# Fitting a nanobody to a phage connector protein

The surface covered by this nanobody lies mostly on helices of a phage gp6-like head-tail connector protein from Bacillota. It combines a hydrophobic patch of phenylalanine, isoleucine, leucine and alanine with neighbouring polar side chains. Every structure and binding outcome here is a prediction, with no experimental measurement behind it.

Target sequence: MTDLVKVKKDFITLSSLSEEEAGKYESLIYMETEYINSLLKNDGDENKNTVVFLCAARAYYQYVLTNQSEGITSFKAGDVSYSIDTSSNLENAKAICNFAFEQCTSLIKDKGFAFEAV

Starting nanobody: QVQLQESGGGLVQPGGSLRLSCAASGSSFIFDVVGWYRQDPGKGRELVALILKDGTPYYAGSVKGRFTISRDNAKNTVYLEMSSLKPEDTAVYYCNAYGGSPSSGQRSFWGQGTQVTVSS

Predicted starting complex, target first:
Amino acid sequence: MTDLVKVKKDFITLSSLSEEEAGKYESLIYMETEYINSLLKNDGDENKNTVVFLCAARAYYQYVLTNQSEGITSFKAGDVSYSIDTSSNLENAKAICNFAFEQCTSLIKDKGFAFEAV
Amino acid sequence: QVQLQESGGGLVQPGGSLRLSCAASGSSFIFDVVGWYRQDPGKGRELVALILKDGTPYYAGSVKGRFTISRDNAKNTVYLEMSSLKPEDTAVYYCNAYGGSPSSGQRSFWGQGTQVTVSS
Repeated sequence: MTDLVKVKKDFITLSSLSEEEAGKYESLIYMETEYINSLLKNDGDENKNTVVFLCAARAYYQYVLTNQSEGITSFKAGDVSYSIDTSSNLENAKAICNFAFEQCTSLIKDKGFAFEAV
Repeated sequence: QVQLQESGGGLVQPGGSLRLSCAASGSSFIFDVVGWYRQDPGKGRELVALILKDGTPYYAGSVKGRFTISRDNAKNTVYLEMSSLKPEDTAVYYCNAYGGSPSSGQRSFWGQGTQVTVSS
């Protein structure tokens, strides 16, 4: 059984959320973890650190996709102008997922993984 | 042929500092992601920090505020500056680099590791 505390720890690392705020995403973490576990070649690999990190990276990608406004690159608040580049955050999340997947390729069934859509 | 060489490990007392380097050779491209991992004997590798091509860093909670990852793309080298070291930081530290050239099919490369020992 996957240690979801470890997955959440890596998710916090990637998101920079507090433990309390990260708790709001436990269902997301669980769903991505169960997906990856269904793709593993061998029982018992679900707690390898590279697999745990891949689960967290995928959860983080979904977090970024759903919680950051796309296309907002600037706004003004009083006398201060502020720019938010949400496209960079999504590209970074995708790169991290690709990085994490590369470390797991030998552990994952060939036909069960469709990582290119991320 | 891409090769990664870690250096900078050693023996330090608790509270001490070390700077690790991961130098890449045989590469004509800049890696998309470079990470530092650490490993106790008989256990899996644990992510410590990673840094993206644009310099954006990420840190494990156990090292945040004590470690700083940086990269010098001109030298194709990534650094891990470690401070306030604790006995639990004792491990072999590995760098891993991902991305760049798709030739040969290999997109991920590991170094051989450098030992860090924190002991009084």

Residues are numbered sequentially along each chain, without an antibody numbering scheme. Edits are always to the binder, and each candidate is compared with the parent sequence, meaning the best design so far.

## The framework and the edge of CDR2

Problem: Suppose someone swaps in glutamine in place of framework Asn96. Would that be a predicted upgrade for binding?

Solution: No, a downgrade. Asn96 hydrogen-bonds to target Gln103, whereas the candidate has no reliable modelled pose. Glutamine keeps the amide, but its extra carbon may make it too long for this spot.

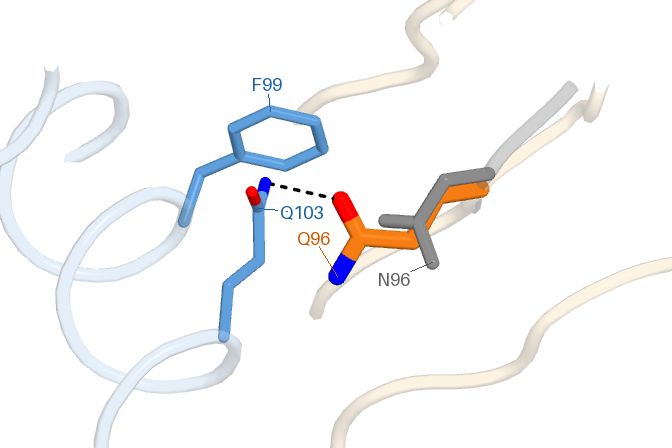
Glutamine in place of binder Asn96 beside target Phe99 and Gln103, with the old side chain gray, the new one orange and target residues blue. Throughout, dashed lines are the polar contacts of just the one model drawn; only those that persist from model to model count as bonds in the text.

Problem: Is tryptophan in place of CDR2 Tyr59 predicted to favour binding or disfavour it?

Solution: It disfavours it. Tyr59 only grazes target Thr13, and with tryptophan the binder's placement becomes uncertain. So light a contact does not explain the loss.

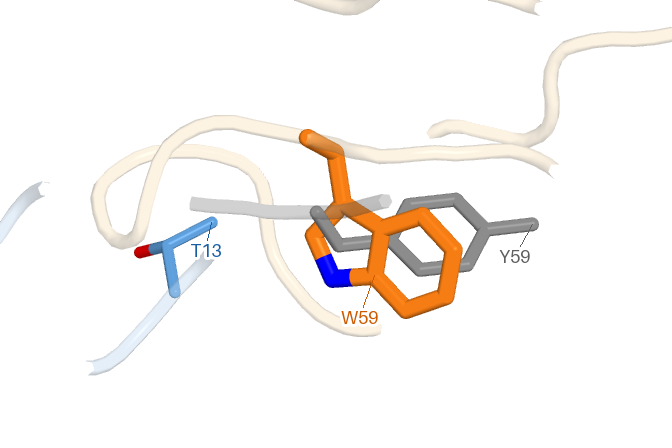
Tryptophan in place of binder Tyr59, with target Thr13.

## CDR3 and the helix it faces

Problem: With phenylalanine in place of CDR3 Tyr98, is the candidate predicted to be a stronger binder than the parent sequence, or a weaker one?

Solution: A stronger binder. Both rings rest against target Asn98, Phe99 and Glu102, which suggests that the ring does the work and the hydroxyl is dispensable, perhaps costly to bury.

Elsewhere, binder Leu50 shifts from target Ile96 to Phe99, and binder Leu52 picks up Ile96. Binder Ser108 trades packing for a hydrogen bond with target Glu102, while binder Gly44 loses its backbone hydrogen bond to target Asn49. Phe98 is carried forward.

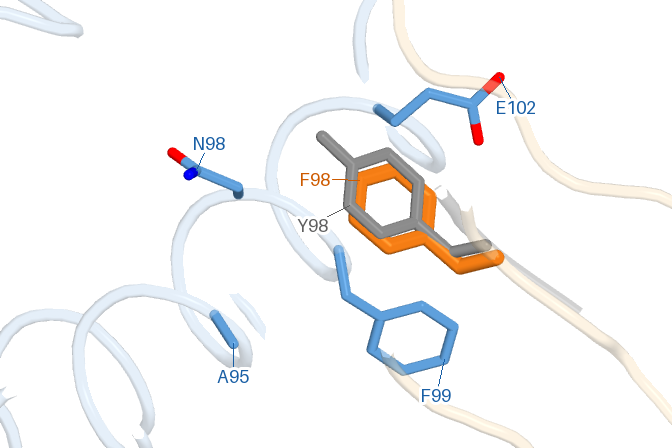
Phenylalanine in place of binder Tyr98, with target Ala95, Asn98, Phe99 and Glu102.

Problem: Would tryptophan in place of Phe98 be an expected upgrade for binding?

Solution: No, a downgrade. The binder adopts a different pose, in which this side chain leaves target Asn98, Phe99 and Glu102 for Tyr60, Asn92 and Ile96. The double ring is probably too large for the original site.

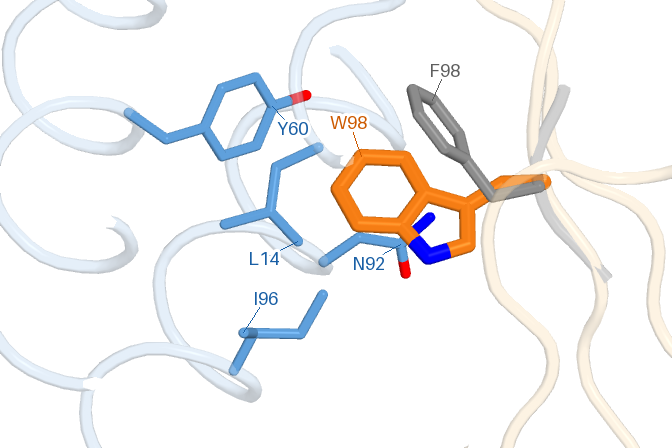
Tryptophan in place of binder Phe98, with the parent overlaid on the candidate's pose and target Leu14, Tyr60, Asn92 and Ile96 drawn.

Problem: Do tyrosine in place of Gly99 and serine in place of Pro102, both in CDR3, favour or disfavour predicted binding?

Solution: They favour it. Neither position touches the target steadily before or after, and the hydrogen bonds from binder Asn96 to target Gln103 and from binder Ser108 to target Glu102 disappear. The contacts do not explain the gain, though replacing glycine and proline could change the loop's preferred shape. Both edits are carried forward, with neither individually credited.

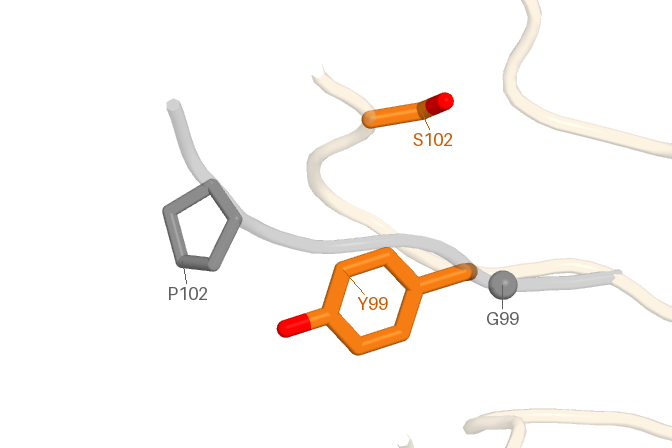
Tyrosine in place of binder Gly99 and serine in place of Pro102, with no target residue near enough to draw.

## The hydrophobic patch and its rim

Problem: Does histidine in place of CDR2 Leu52 make a stronger or a weaker predicted binder than the parent sequence?

Solution: A much weaker one. Leu52 nestles against target Asn92 and Ile96, but the candidate finds no dependable pose. A flat, polar ring is probably a poor substitute for leucine beside isoleucine.

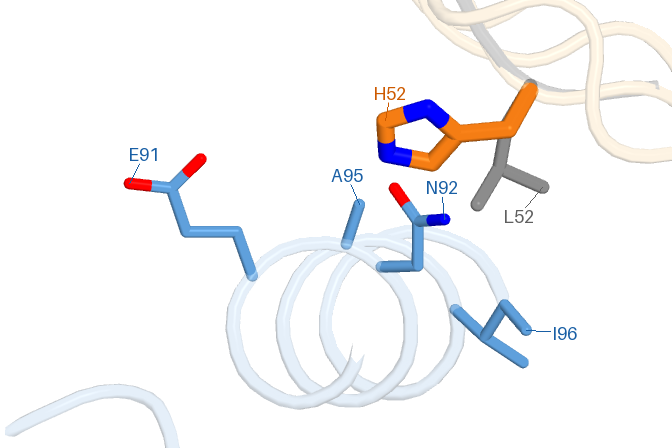
Histidine in place of binder Leu52, overlaid on the parent's pose, with target Glu91, Asn92, Ala95 and Ile96.

Problem: Suppose tyrosine goes in place of CDR3 Arg107. Would that be a predicted upgrade?

Solution: No, a large downgrade. Arg107 brushes target Glu102, while tyrosine makes no lasting contact, although binder Leu50 gains packing against target Phe53. Arginine's positive charge may help near the glutamate even without close contact.

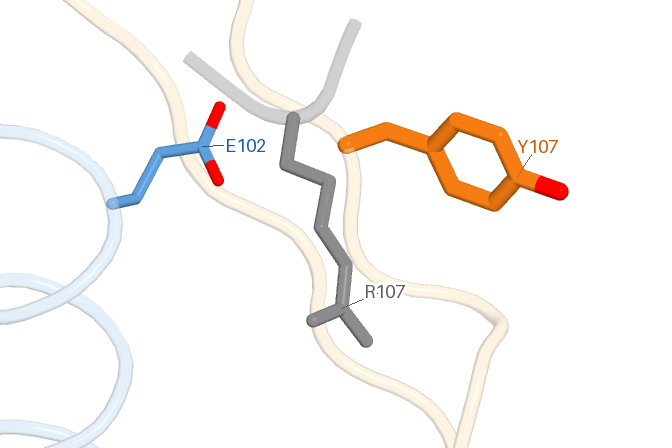
Tyrosine in place of binder Arg107, with target Glu102.

Problem: Are histidine in place of CDR2 Thr56 and asparagine in place of CDR3 Ser108 expected to favour binding or disfavour it?

Solution: They disfavour it. Position 56 still skims target Asn92, and the light touch of position 108 spreads from target Glu102 to include Phe99 and Gln103. Salt bridges form from binder Glu46 to target Lys9 and from binder Arg107 to target Glu102, and binder Asn96 regains its bond to target Gln103. These additions leave the decline unexplained, and show that more polar contacts need not mean a better design.

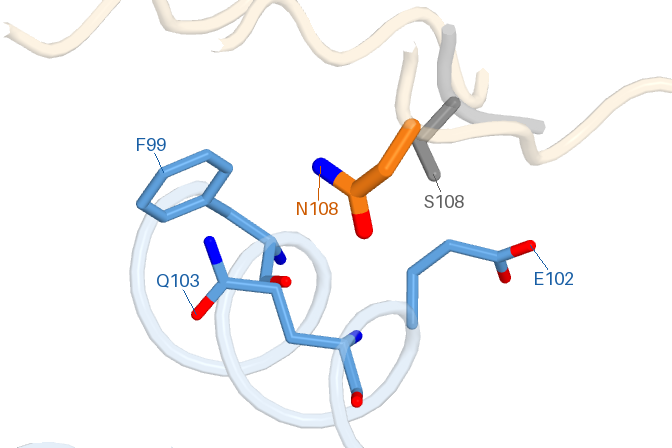
Asparagine in place of binder Ser108, with target Phe99, Glu102 and Gln103.

Problem: Which better describes the candidate with glutamate in place of CDR2 Leu50, a stronger predicted binder or a weaker one?

Solution: A far weaker one. Leu50 lies against target Phe99, and with glutamate no convincing pose emerges. Burying a charge on this greasy surface would mean shedding water with little compensation, a likely reason for the loss.

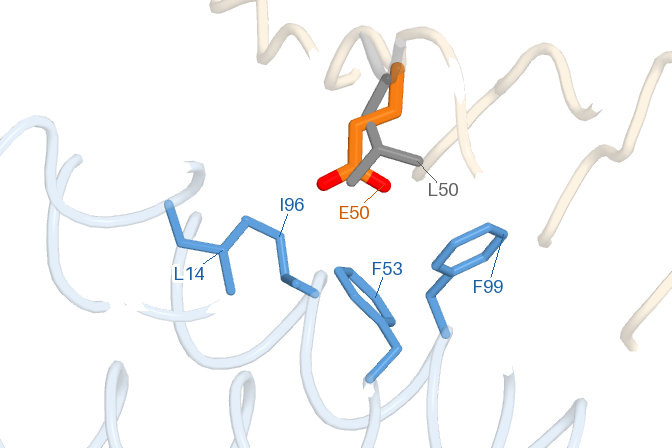
Glutamate in place of binder Leu50, overlaid on the parent's pose, with target Leu14, Phe53, Ile96 and Phe99.

Problem: Would valine in place of Thr56, together with phenylalanine in place of Tyr59, upgrade predicted binding?

Solution: No, it is a large downgrade. Each edit removes a hydroxyl, yet the faint contacts with target Asn92 and Thr13, respectively, persist. Binder Asn96 also recovers its bond to target Gln103. The contacts offer no explanation, and neither edit can be singled out.

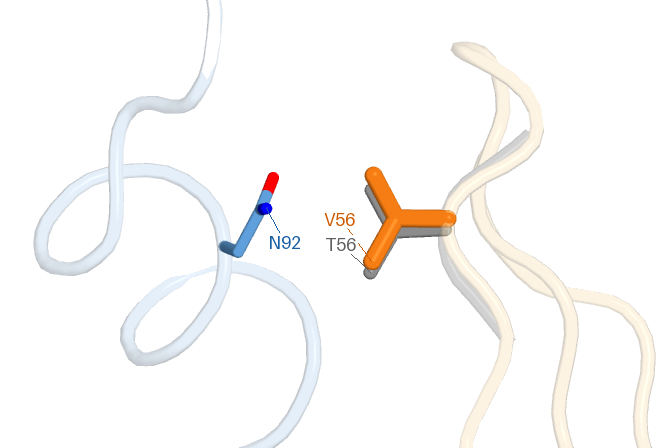
Valine in place of binder Thr56, with target Asn92.

Problem: Does methionine in place of Phe98 favour or disfavour predicted binding?

Solution: It strongly disfavours it. Methionine keeps target Asn98 and Phe99 but loses Glu102. Binder Ser108 now packs against and hydrogen-bonds to that glutamate, and binder Leu50 reaches target Phe53, evidently without compensating. A flexible chain seems unable to replace a flat ring of the appropriate size.

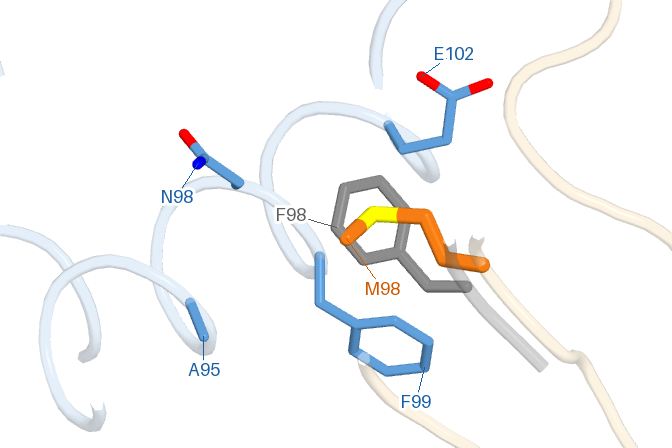
Methionine in place of binder Phe98, with target Ala95, Asn98, Phe99 and Glu102.

## CDR2 and the flank of CDR3

Problem: With serine in place of Thr56 and phenylalanine in place of Tyr58, both in CDR2, is predicted binding stronger or weaker?

Solution: Much weaker. Position 56 still grazes target Asn92, and the ring at 58 still covers target Leu14 and Ile96. Losing the ring's polar group may matter, but the unchanged contacts and paired edits leave the cause open.

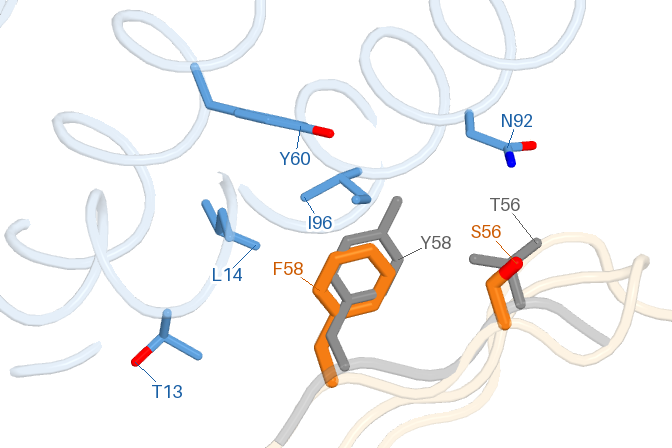
Phenylalanine in place of binder Tyr58 and serine in place of Thr56, with target Thr13, Leu14, Tyr60, Asn92 and Ile96.

Problem: Suppose someone swaps in tyrosine in place of Leu52 and lysine in place of Ser108. Is that an expected upgrade?

Solution: No, a large downgrade. In the parent, Leu52 meets target Asn92 and Ile96, and Ser108 brushes target Glu102. The candidate cannot be placed reliably. As with histidine, a ring at 52 may fit badly, though the lysine could also contribute.

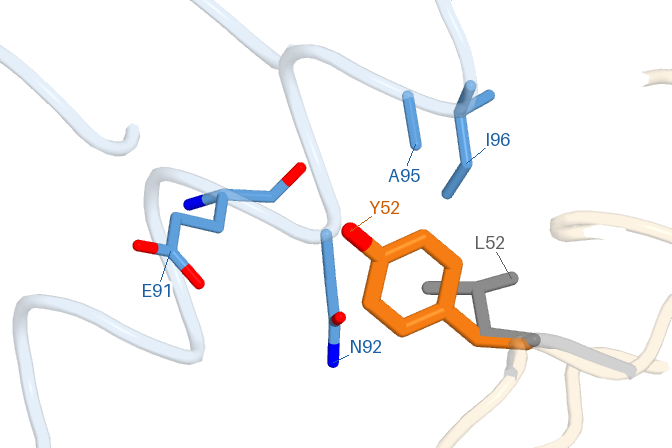
Tyrosine in place of binder Leu52, overlaid on the parent's pose, with target Glu91, Asn92, Ala95 and Ile96.

Problem: Are serine in place of Tyr59 and glutamate in place of Ser108 predicted to favour binding or disfavour it?

Solution: They disfavour it heavily. Position 59 keeps its slight touch on target Thr13. Position 108 exchanges its light contact with target Glu102 for a hydrogen bond to Gln103, to which binder Asn96 also bonds again. Repulsion from target Glu102 or loss of the tyrosine ring could outweigh those gains.

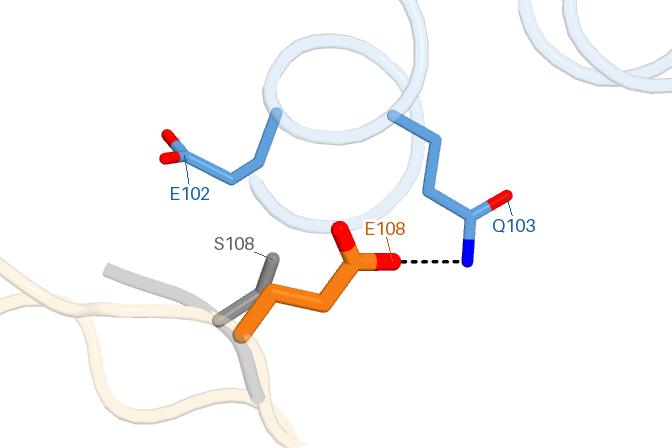
Glutamate in place of binder Ser108, with target Glu102 and Gln103.

Problem: Is the candidate with isoleucine in place of Leu50 a stronger predicted binder than the parent sequence, or a weaker one?

Solution: A weaker one. Isoleucine keeps target Phe99 and adds Ile96, so lost contact is not the explanation. Its branch next to the backbone may fit less comfortably, suggesting that shape matters as well as hydrophobicity.

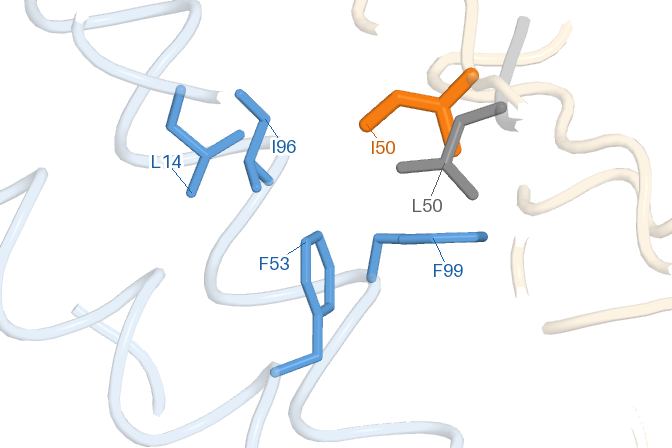
Isoleucine in place of binder Leu50, with target Leu14, Phe53, Ile96 and Phe99.

Problem: Would histidine in place of Tyr58 be a predicted upgrade for binding?

Solution: Yes, a large upgrade. Tyrosine packs against target Leu14 and Ile96. Histidine gives up Ile96, but stays against Leu14 and hydrogen-bonds to its backbone. The smaller ring seems to put a nitrogen where it can bond, which phenylalanine cannot offer. Meanwhile, binder Leu50 moves from target Phe99 to Ile96, and binder Ser108 packs against target Glu102. His58 is carried forward.

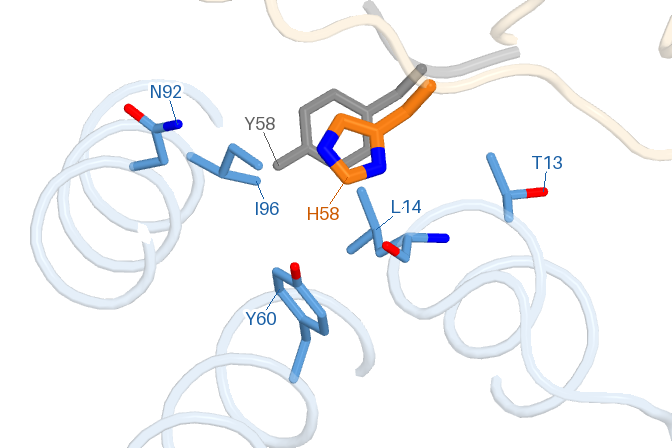
Histidine in place of binder Tyr58, with target Thr13, Leu14, Tyr60, Asn92 and Ile96.

## The whole interface

The best design combines His58, Phe98, Tyr99 and Ser102. It is predicted to bind far better than the starting nanobody, with a confidently modelled interface.

Final sequence: QVQLQESGGGLVQPGGSLRLSCAASGSSFIFDVVGWYRQDPGKGRELVALILKDGTPHYAGSVKGRFTISRDNAKNTVYLEMSSLKPEDTAVYYCNAFYGSSSSGQRSFWGQGTQVTVSS

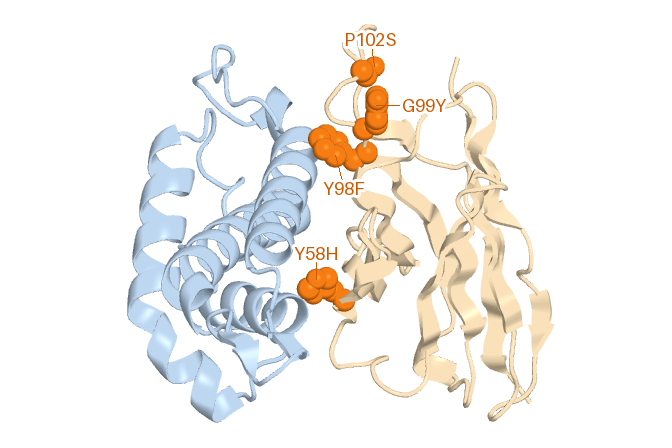
The final complex, with the target pale blue, the binder pale orange and side chains that differ from the start as orange spheres.

The predictions favour close-fitting hydrophobic side chains over the target's central patch. Binder Leu50 and Leu52 cover target Ile96, binder Val33 meets target Ala95 and Phe99, and binder Leu47 rests on target Phe53. At binder position 98, phenylalanine suits target Asn98, Phe99 and Glu102 better than tyrosine, tryptophan or methionine.

Around the patch, the models favour well-placed polar groups, notably binder His58 against the backbone of target Leu14. Binder Tyr37 packs against target Phe99 and bonds to Gln103, binder Asp54 bonds to target Ser88 and Asn92, and binder Arg45 makes a backbone hydrogen bond with target Asn49, though no candidate tests these three. Binder Arg107 and Ser108 are best kept beside target Glu102, and binder Tyr99 and Ser102 are favoured as a pair despite making no steady contact.

The predictions argue against glutamate or isoleucine at binder position 50, polar rings at 52 and a longer amide at 96. They also advise caution at 56, 59 and 108, where every candidate, most with paired edits, falls behind its parent even when new hydrogen bonds appear.